User: The target is a CBS domain protein from Cocleimonas: MKTINQILDVKGNQVYVTTPETCVIDAVKEMAKMKCGALIVLQESDIVGVITEQDFTRRVLLNDLDTNKTKVGEVMSSEVAVIEPQKTVSEGMAIMTDKRIRHLPVIDSNNDLIGIISIGDLVKEVIAEQETIIGQLEQYIHS

The starting design is a 64-residue minibinder: QDIFNLFLVSEEELKLLGPDNFDDKEKLMKRNKKLKKLKKKVKKIKKKKKKGGKKKKKKKKKKQ

Structure prediction before any mutation:
């Protein structure tokens, strides 16, 4: 099973950030510009939340909030879970499932933010591992 | 040790996948089905190997 660090080596370490005081319309514009589905919310270098396209849809648009006045801090996911780069894909999936979150900031041993992973990133690796084990089982059956 | 369970994706994990991951969700569901089918085949092969060996020995002794 691959580690989170191995996924970041392929995906890249680019992290996009915002603040709790940013208007949600500007956060969504940033997601569109960077072609990303989530921003890490920082307050004075501390990770205080994550805001996603789902947060915007469910908490802003469906509730008819004013996108020009509503701030990221009001609608962000403030249950912050992080993952260390040496953890496995399976451990990442478990955290996301337990917390019902789709993104994990990656924090190294120096407490530095070195990346972000999504449920999609982890799932692509699970699919590849499933293909490998399926092939091994088929060889066993036909041997 | 049941390595099959390490690669099966649970229903809870599948629920995290939204419209943006639809193609991947379909792949996982298809591969989950295939893994479960292959697990049953492997168990049947192991069971037949044990029982078949004992049955063949018993049948030969009976026929003698």
């Amino acid at each position: 099973m691959k580690t989170i660090n191995q996924i970041l080596d392929v995906k890249g370490n680019q992290v996009y950030v915002t603040t709790p005081e940013t208007c949600v319309i500007d956060a969504v514009k940033e997601m569109a510009k960077m072609k990303c589905g989530a921003l890490i919310v920082l307050q004075e270098s501390d990770i205080v939340g994550v805001i996603t396209e789902q947060d915007f849809t469910r908490r802003v648009l469906l509730n008819d909030l004013d996108t020009n006045k509503t701030k990221v801090g009001e609608v962000m996911s403030s249950e912050v879970a992080v993952i260390e780069p040496q953890k496995t894909v399976s451990e990442g999936m478990a955290i996301m499932t337990d917390k019902r979150i789709r993104h994990l900031p990656v924090i190294d041993s120096n407490n530095d933010l070195i990346g972000i992973i999504s449920i999609g990133d982890l799932v692509k690796e699970v699919i590849a591992e499933q293909e490998t084990i399926i092939g091994q089982l088929e060889q066993y059956i036909h041997s | 040790q049941d390595i099959f369970n390490l690669f099966l994706v649970s229903e809870e994990e599948l629920k995290l996948l939204g419209p943006d991951n639809f193609d991947d969700k379909e792949k996982l569901m298809k591969r989950n089905k295939k893994l479960k089918k292959l697990k049953k085949k492997v168990k049947k092969i192991k069971k037949k190997k044990k029982k078949g060996g004992k049955k063949k020995k018993k049948k030969k002794k009976k026929k003698q």

How does it sit?

Expert: All structures and outcomes here are computed predictions, untested by experiment. Residues numbered 90 and above are the target's; the rest are the binder's unless I say otherwise.

In the binder's first helix, F4 touches L137 and F7 lies against E129 and I133. The second helix sets L16 among M96, T97, R100 and I119. After a loop, the long third helix follows a target helix from V123 to I141.

User: Are L6Q and L16F predicted to make it stickier?

Expert: Yes, stickier in the prediction. F16 keeps the leucine's partners and adds side-chain contact with I101 and R102, so the ring may fill this patch better. In the first helix, Q6 rests on the target's M1, which L6 only grazed, and makes a backbone hydrogen bond to S90. Either edit could be responsible. Both enter the incumbent, the best design so far and the basis for the next round.

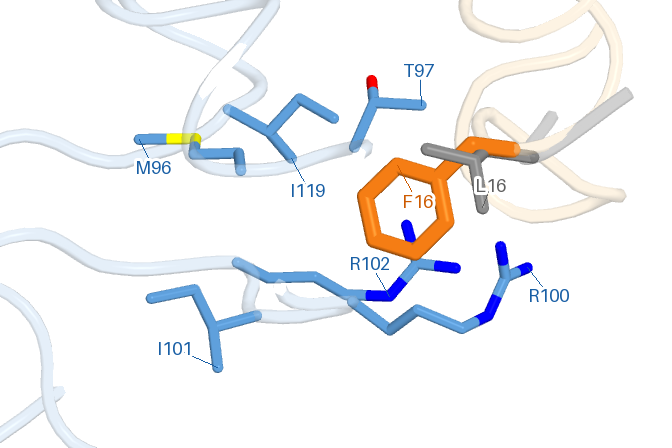
L16F among target M96, T97, R100, I101, R102 and I119, with the old binder overlaid on the new pose, old side chain gray, new orange and target residues blue. Each close-up shows one of several predicted models, with close polar atoms joined by dashes; a bond that most other predictions lack is treated as absent in the text.

User: With F7L, F16W and D20Q, is modelled binding stronger or weaker?

Expert: Neither; it is modelled as about equal. L7 preserves the phenylalanine's contacts. W16 adds hydrogen bonds to the M96 and I101 backbones but leaves I119, while Q20 loses the loop's hydrogen bond to the target's Q54. Gains and losses may cancel. The incumbent stays.

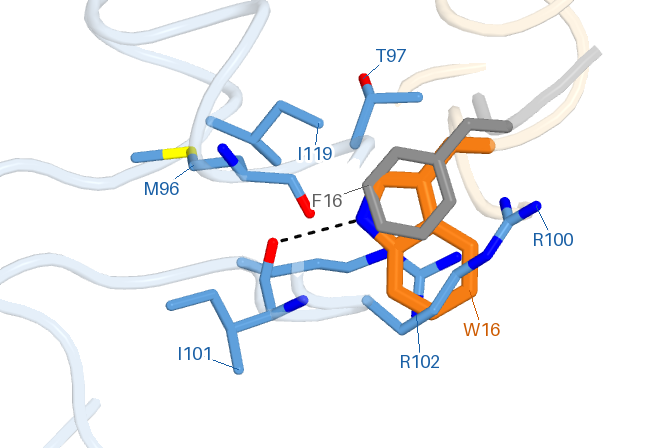
F16W beside target M96, I101 and I119.

User: Assume F7Y, R31N and K34R go in. Is binding predicted to drop?

Expert: No, it's predicted to rise. Y7 remains against E129 and I133. In the third helix, N31 trades arginine's salt bridge with E131 for a hydrogen bond to Q130, and R34 keeps the lysine's bridge to E138. A short amide may suit Q130, though this round cannot separate the edits. All three carry forward.

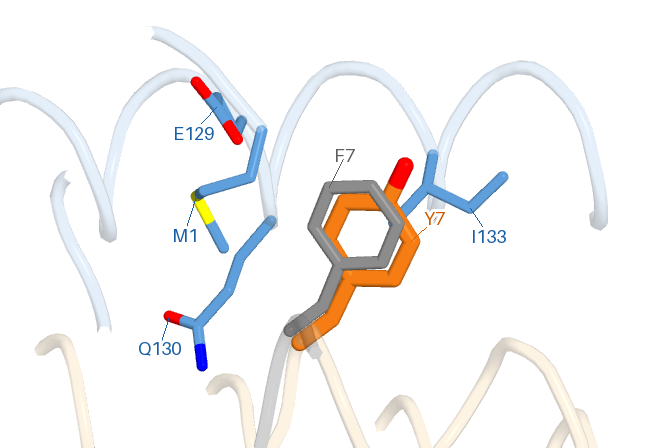
F7Y near target M1, E129, Q130 and I133.

User: Tag the prediction for Y7Q, L35F and K49R: better, worse or tie.

Expert: Worse, so they are dropped. Q7 loses the ring's contact with E129. F35 reaches I133 and L137 as well as the leucine's partners, but N32's hydrogen bond to Q130 disappears. Position 49 skims Y140 either way. The lost ring or crowding at 35 could be the cost.

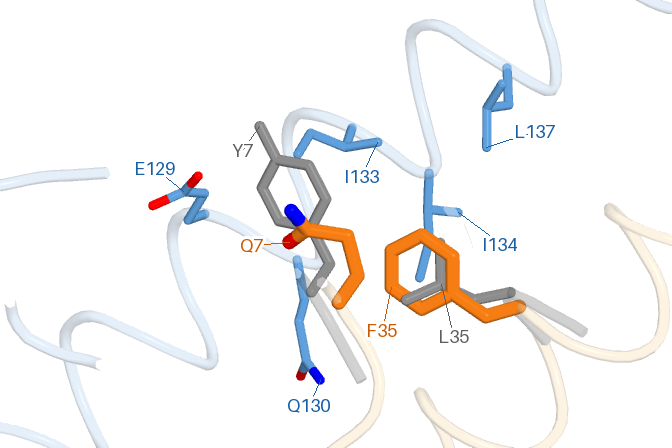
L35F and Y7Q along target E129, Q130, I133, I134 and L137.

User: Should we expect K25R and L28I to make it stickier?

Expert: No, expect it to be about equally sticky. Position 25 stays off the target. I28 holds only I127, where leucine also met V123 and V126, suggesting those contacts have some slack. Neither edit is kept.

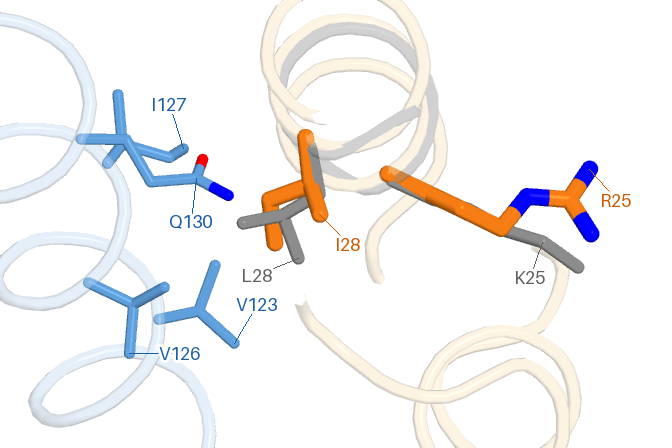
L28I and K25R with target V123, V126 and I127.

User: Stronger or weaker predicted binding for V9I, F16I and L28M?

Expert: Weaker, as predicted against the incumbent, which stands. I9 firms up a faint loop contact with V126, and M28 keeps the leucine's partners. I16 loses T97 and I101, so a smaller, branched side chain plausibly covers that patch less well. L35 also slips off Q130.

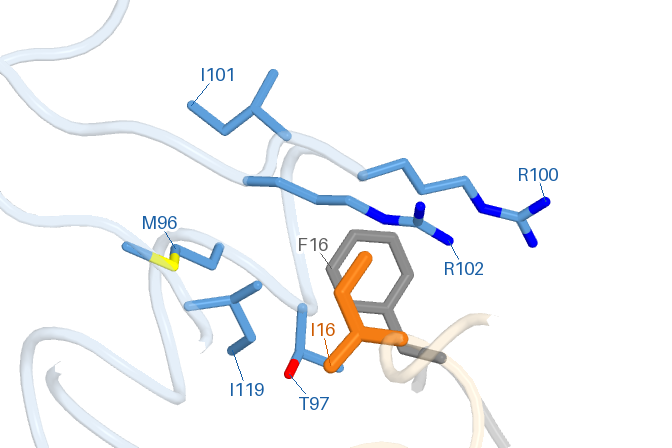
F16I among target M96, T97, I101 and R102.

User: Suppose D20A and N31S are introduced. Does predicted binding drop?

Expert: Yes, it's predicted to drop. A20 gives up a faint contact with the target's Q54. S31 hydrogen-bonds to both Q130 and E131 but no longer reaches I134, while D24 leaves I127 and L28 leaves V123. Extra hydrogen bonds apparently don't repay the lost nonpolar contact. Both edits are discarded.

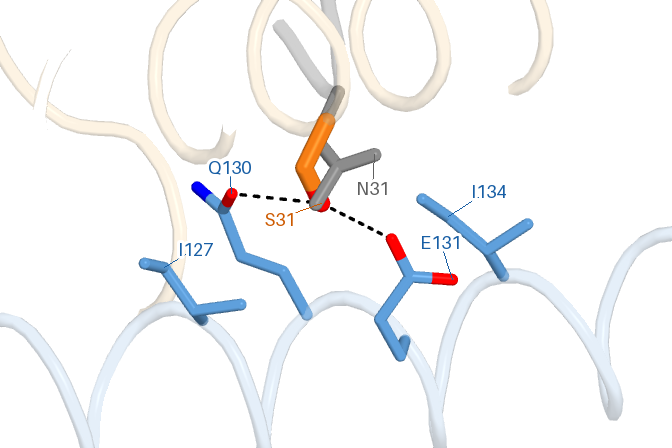
N31S near target Q130, E131 and I134.

User: Is E13Q with N31H computed as better, worse or a tie?

Expert: A tie, leaving the incumbent unchanged. In the second helix, Q13 lies on M93 and T97 as the glutamate did. H31 keeps the Q130 hydrogen bond and the I134 contact and adds E131, so histidine seems able to do the asparagine's job.

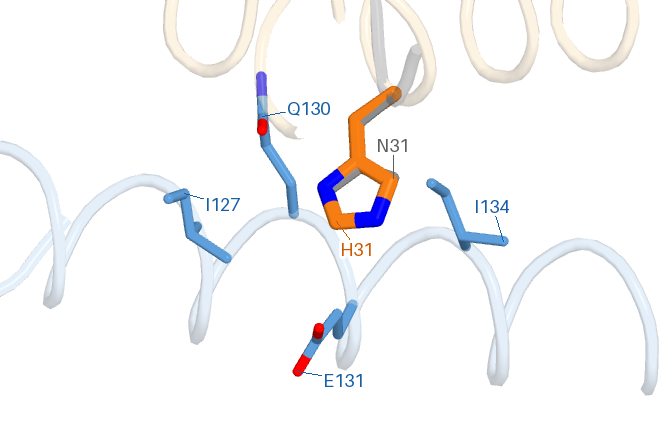
N31H beside target Q130, E131 and I134.

User: Do N21Y, K27L and L38P make the modelled binder stickier?

Expert: No, it is modelled as less sticky. Y21 settles on I119 and G120, which the asparagine only brushed, and L27 still meets I127. P38 loses the leucine's hold on I134, L137 and E138, and nearby K41 and V42 shed contacts too. Proline lacks the backbone NH a helix needs, making it the likeliest cause. None is kept.

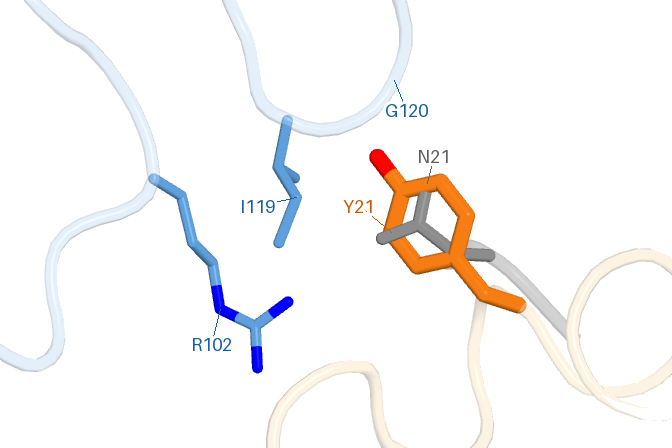
N21Y near target R102, I119 and G120.

User: Pick the word for expected binding with N32Q and K58F: stronger or weaker?

Expert: Neither; it's expected to be about equal. Q32's longer amide makes the same hydrogen bond to Q130, and position 58, far along the third helix, has no lasting contact before or after. The incumbent remains.

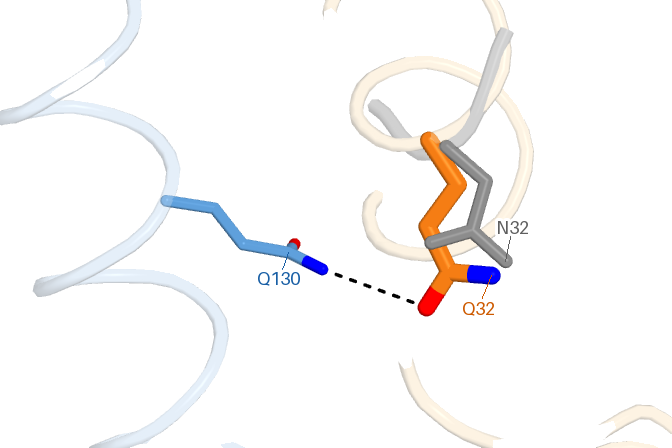
N32Q beside target Q130.

User: If E13A and L38I are made, is binding predicted to fall?

Expert: No, it's predicted to stay level. A13 only grazes the glutamate's partners, M93 and T97. I38 keeps the leucine's contacts and adds I141, although V42 and I45 leave Y140. Another aliphatic side chain seems acceptable at 38, but neither edit carries forward.

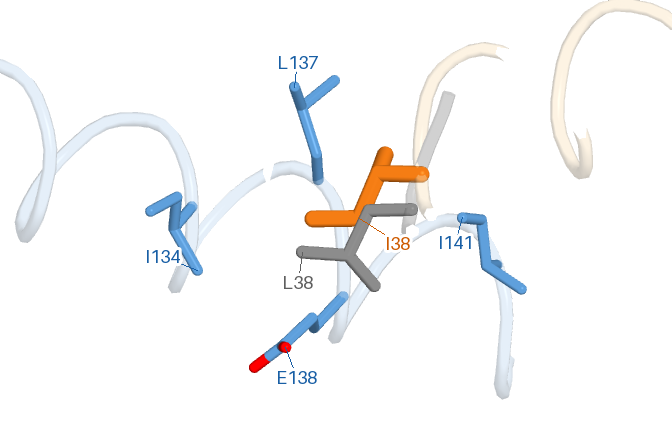
L38I with target I134, L137, E138 and I141.

User: Which tag fits the prediction for V9T and L38N: better, worse or tie?

Expert: Worse. T9, like the valine, hardly engages the target. N38 touches L137 and I141 but loses I134 and E138. A polar amide probably suits this largely greasy stretch poorly, and asparagine also favors helices less than leucine. The incumbent holds.

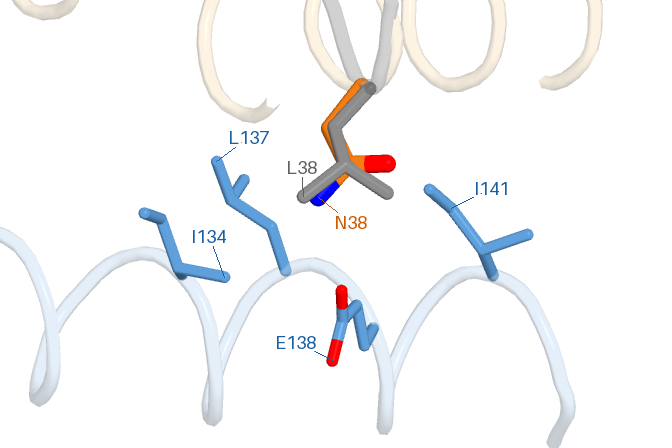
L38N with target I134, L137, E138 and I141.

User: Are E13H and F16W computed to make it stickier?

Expert: No, it's computed to be less sticky, and both are set aside. H13 keeps the glutamate's partners and hydrogen-bonds to T97. W16 keeps the phenylalanine's and bonds to the M96 and I101 backbones. Distant I45 leaves Y140, but the contacts don't really explain the decline.

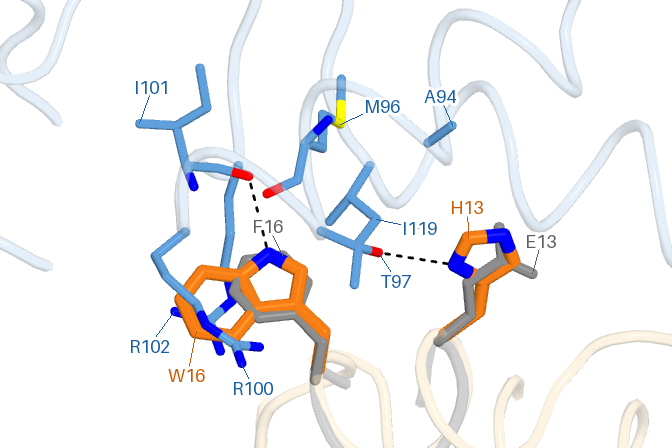
F16W and E13H near target M96, T97 and I101.

User: Is predicted binding stronger or weaker with N21F and D24E?

Expert: Stronger, the prediction says. In the loop, F21 lies on I119 and G120, where asparagine made only glancing contact; glycine's lack of a side chain may leave room for a flat ring. E24 keeps the aspartate's contacts with V123 and I127. E13 gains a hydrogen bond to the A94 backbone and L17's backbone gains one to R102, while L28 leaves V123. The pair shares the credit and joins the incumbent.

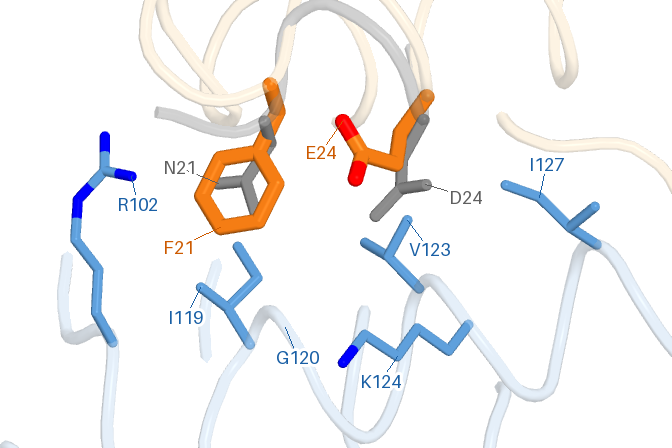
D24E and N21F with target I119, G120, V123 and I127.

User: Assume E13Q and I45K are added. Is binding expected to drop?

Expert: No, it's expected to stay level. Q13 keeps T97 but loses M93 and the A94 bond. K45 exchanges nonpolar contact with I141 for hydrogen bonds to S143 and the Y140 and I141 backbones, perhaps an even trade at the target's chain end. Neither is adopted.

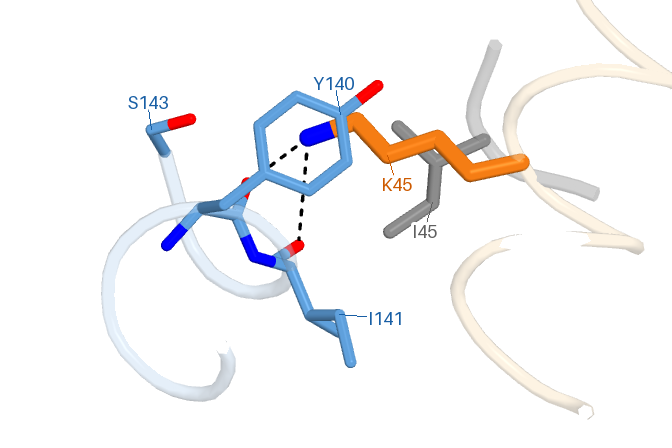
I45K near target Y140, I141 and S143.

User: Tag K25R with K46L: predicted better, worse or tie?

Expert: Tie. Position 25 again has no stable contact, and L46 merely brushes Y140, which the lysine didn't engage. Both seem too peripheral to matter, and the incumbent stays.

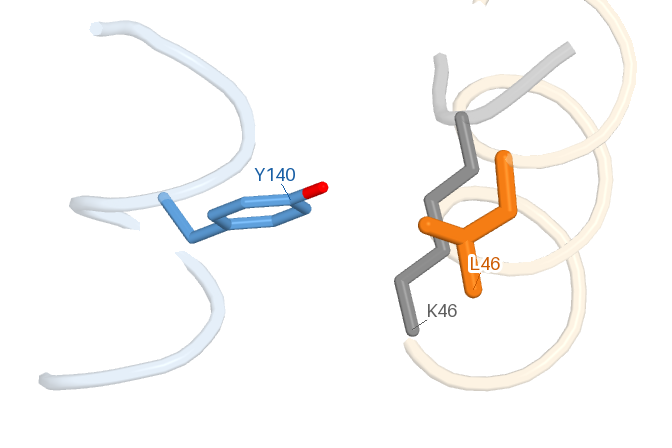
K46L beside target Y140.

User: Which design comes out best overall?

Expert: The one carrying L6Q, F7Y, L16F, N21F, D24E, R31N and K34R: QDIFNQYLVSEEELKFLGPDFFDEKEKLMKNNKRLKKLKKKVKKIKKKKKKGGKKKKKKKKKKQ

It is predicted to be far better than the start, with a confidently modelled interface.

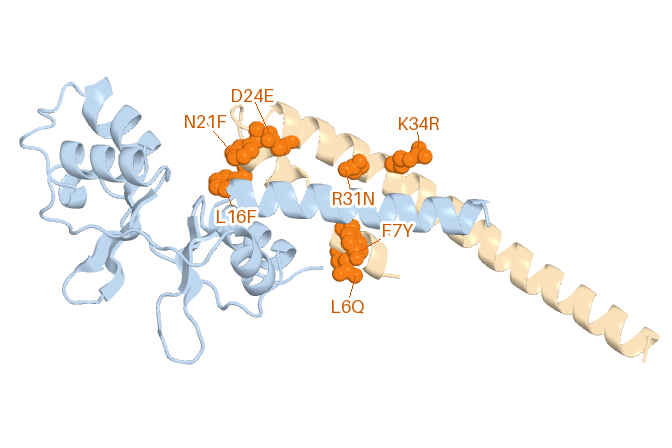
The whole final complex, target pale blue and binder pale orange, with side chains that differ from the start as orange spheres.

User: What does this target want from a binder?

Expert: The edits came in groups, so preferences at single positions are inferences. The predictions favor phenylalanine at binder position 16, spanning M96, T97, R100 to R102 and I119, and another at 21, over I119 and G120. They favor a ring or leucine at 7, against E129 and I133.

Along the third helix, they favor aliphatic side chains at 28, 35, 38 and 42, facing the target's nonpolar stripe from V126 to I141. Polar partners complete the fit: asparagine or histidine at 31, bonding to Q130 while reaching I134, an amide at 32, and a positive charge at 34 for E138.

Predicted binding falls in designs with proline or asparagine at 38, isoleucine at 16, serine at 31, or glutamine at 7 alongside phenylalanine at 35. Designs with tryptophan at 16 or edits at 25, 46 and 58 show no gain. Overall, the predictions favor well-fitted nonpolar contact over simply adding hydrogen bonds.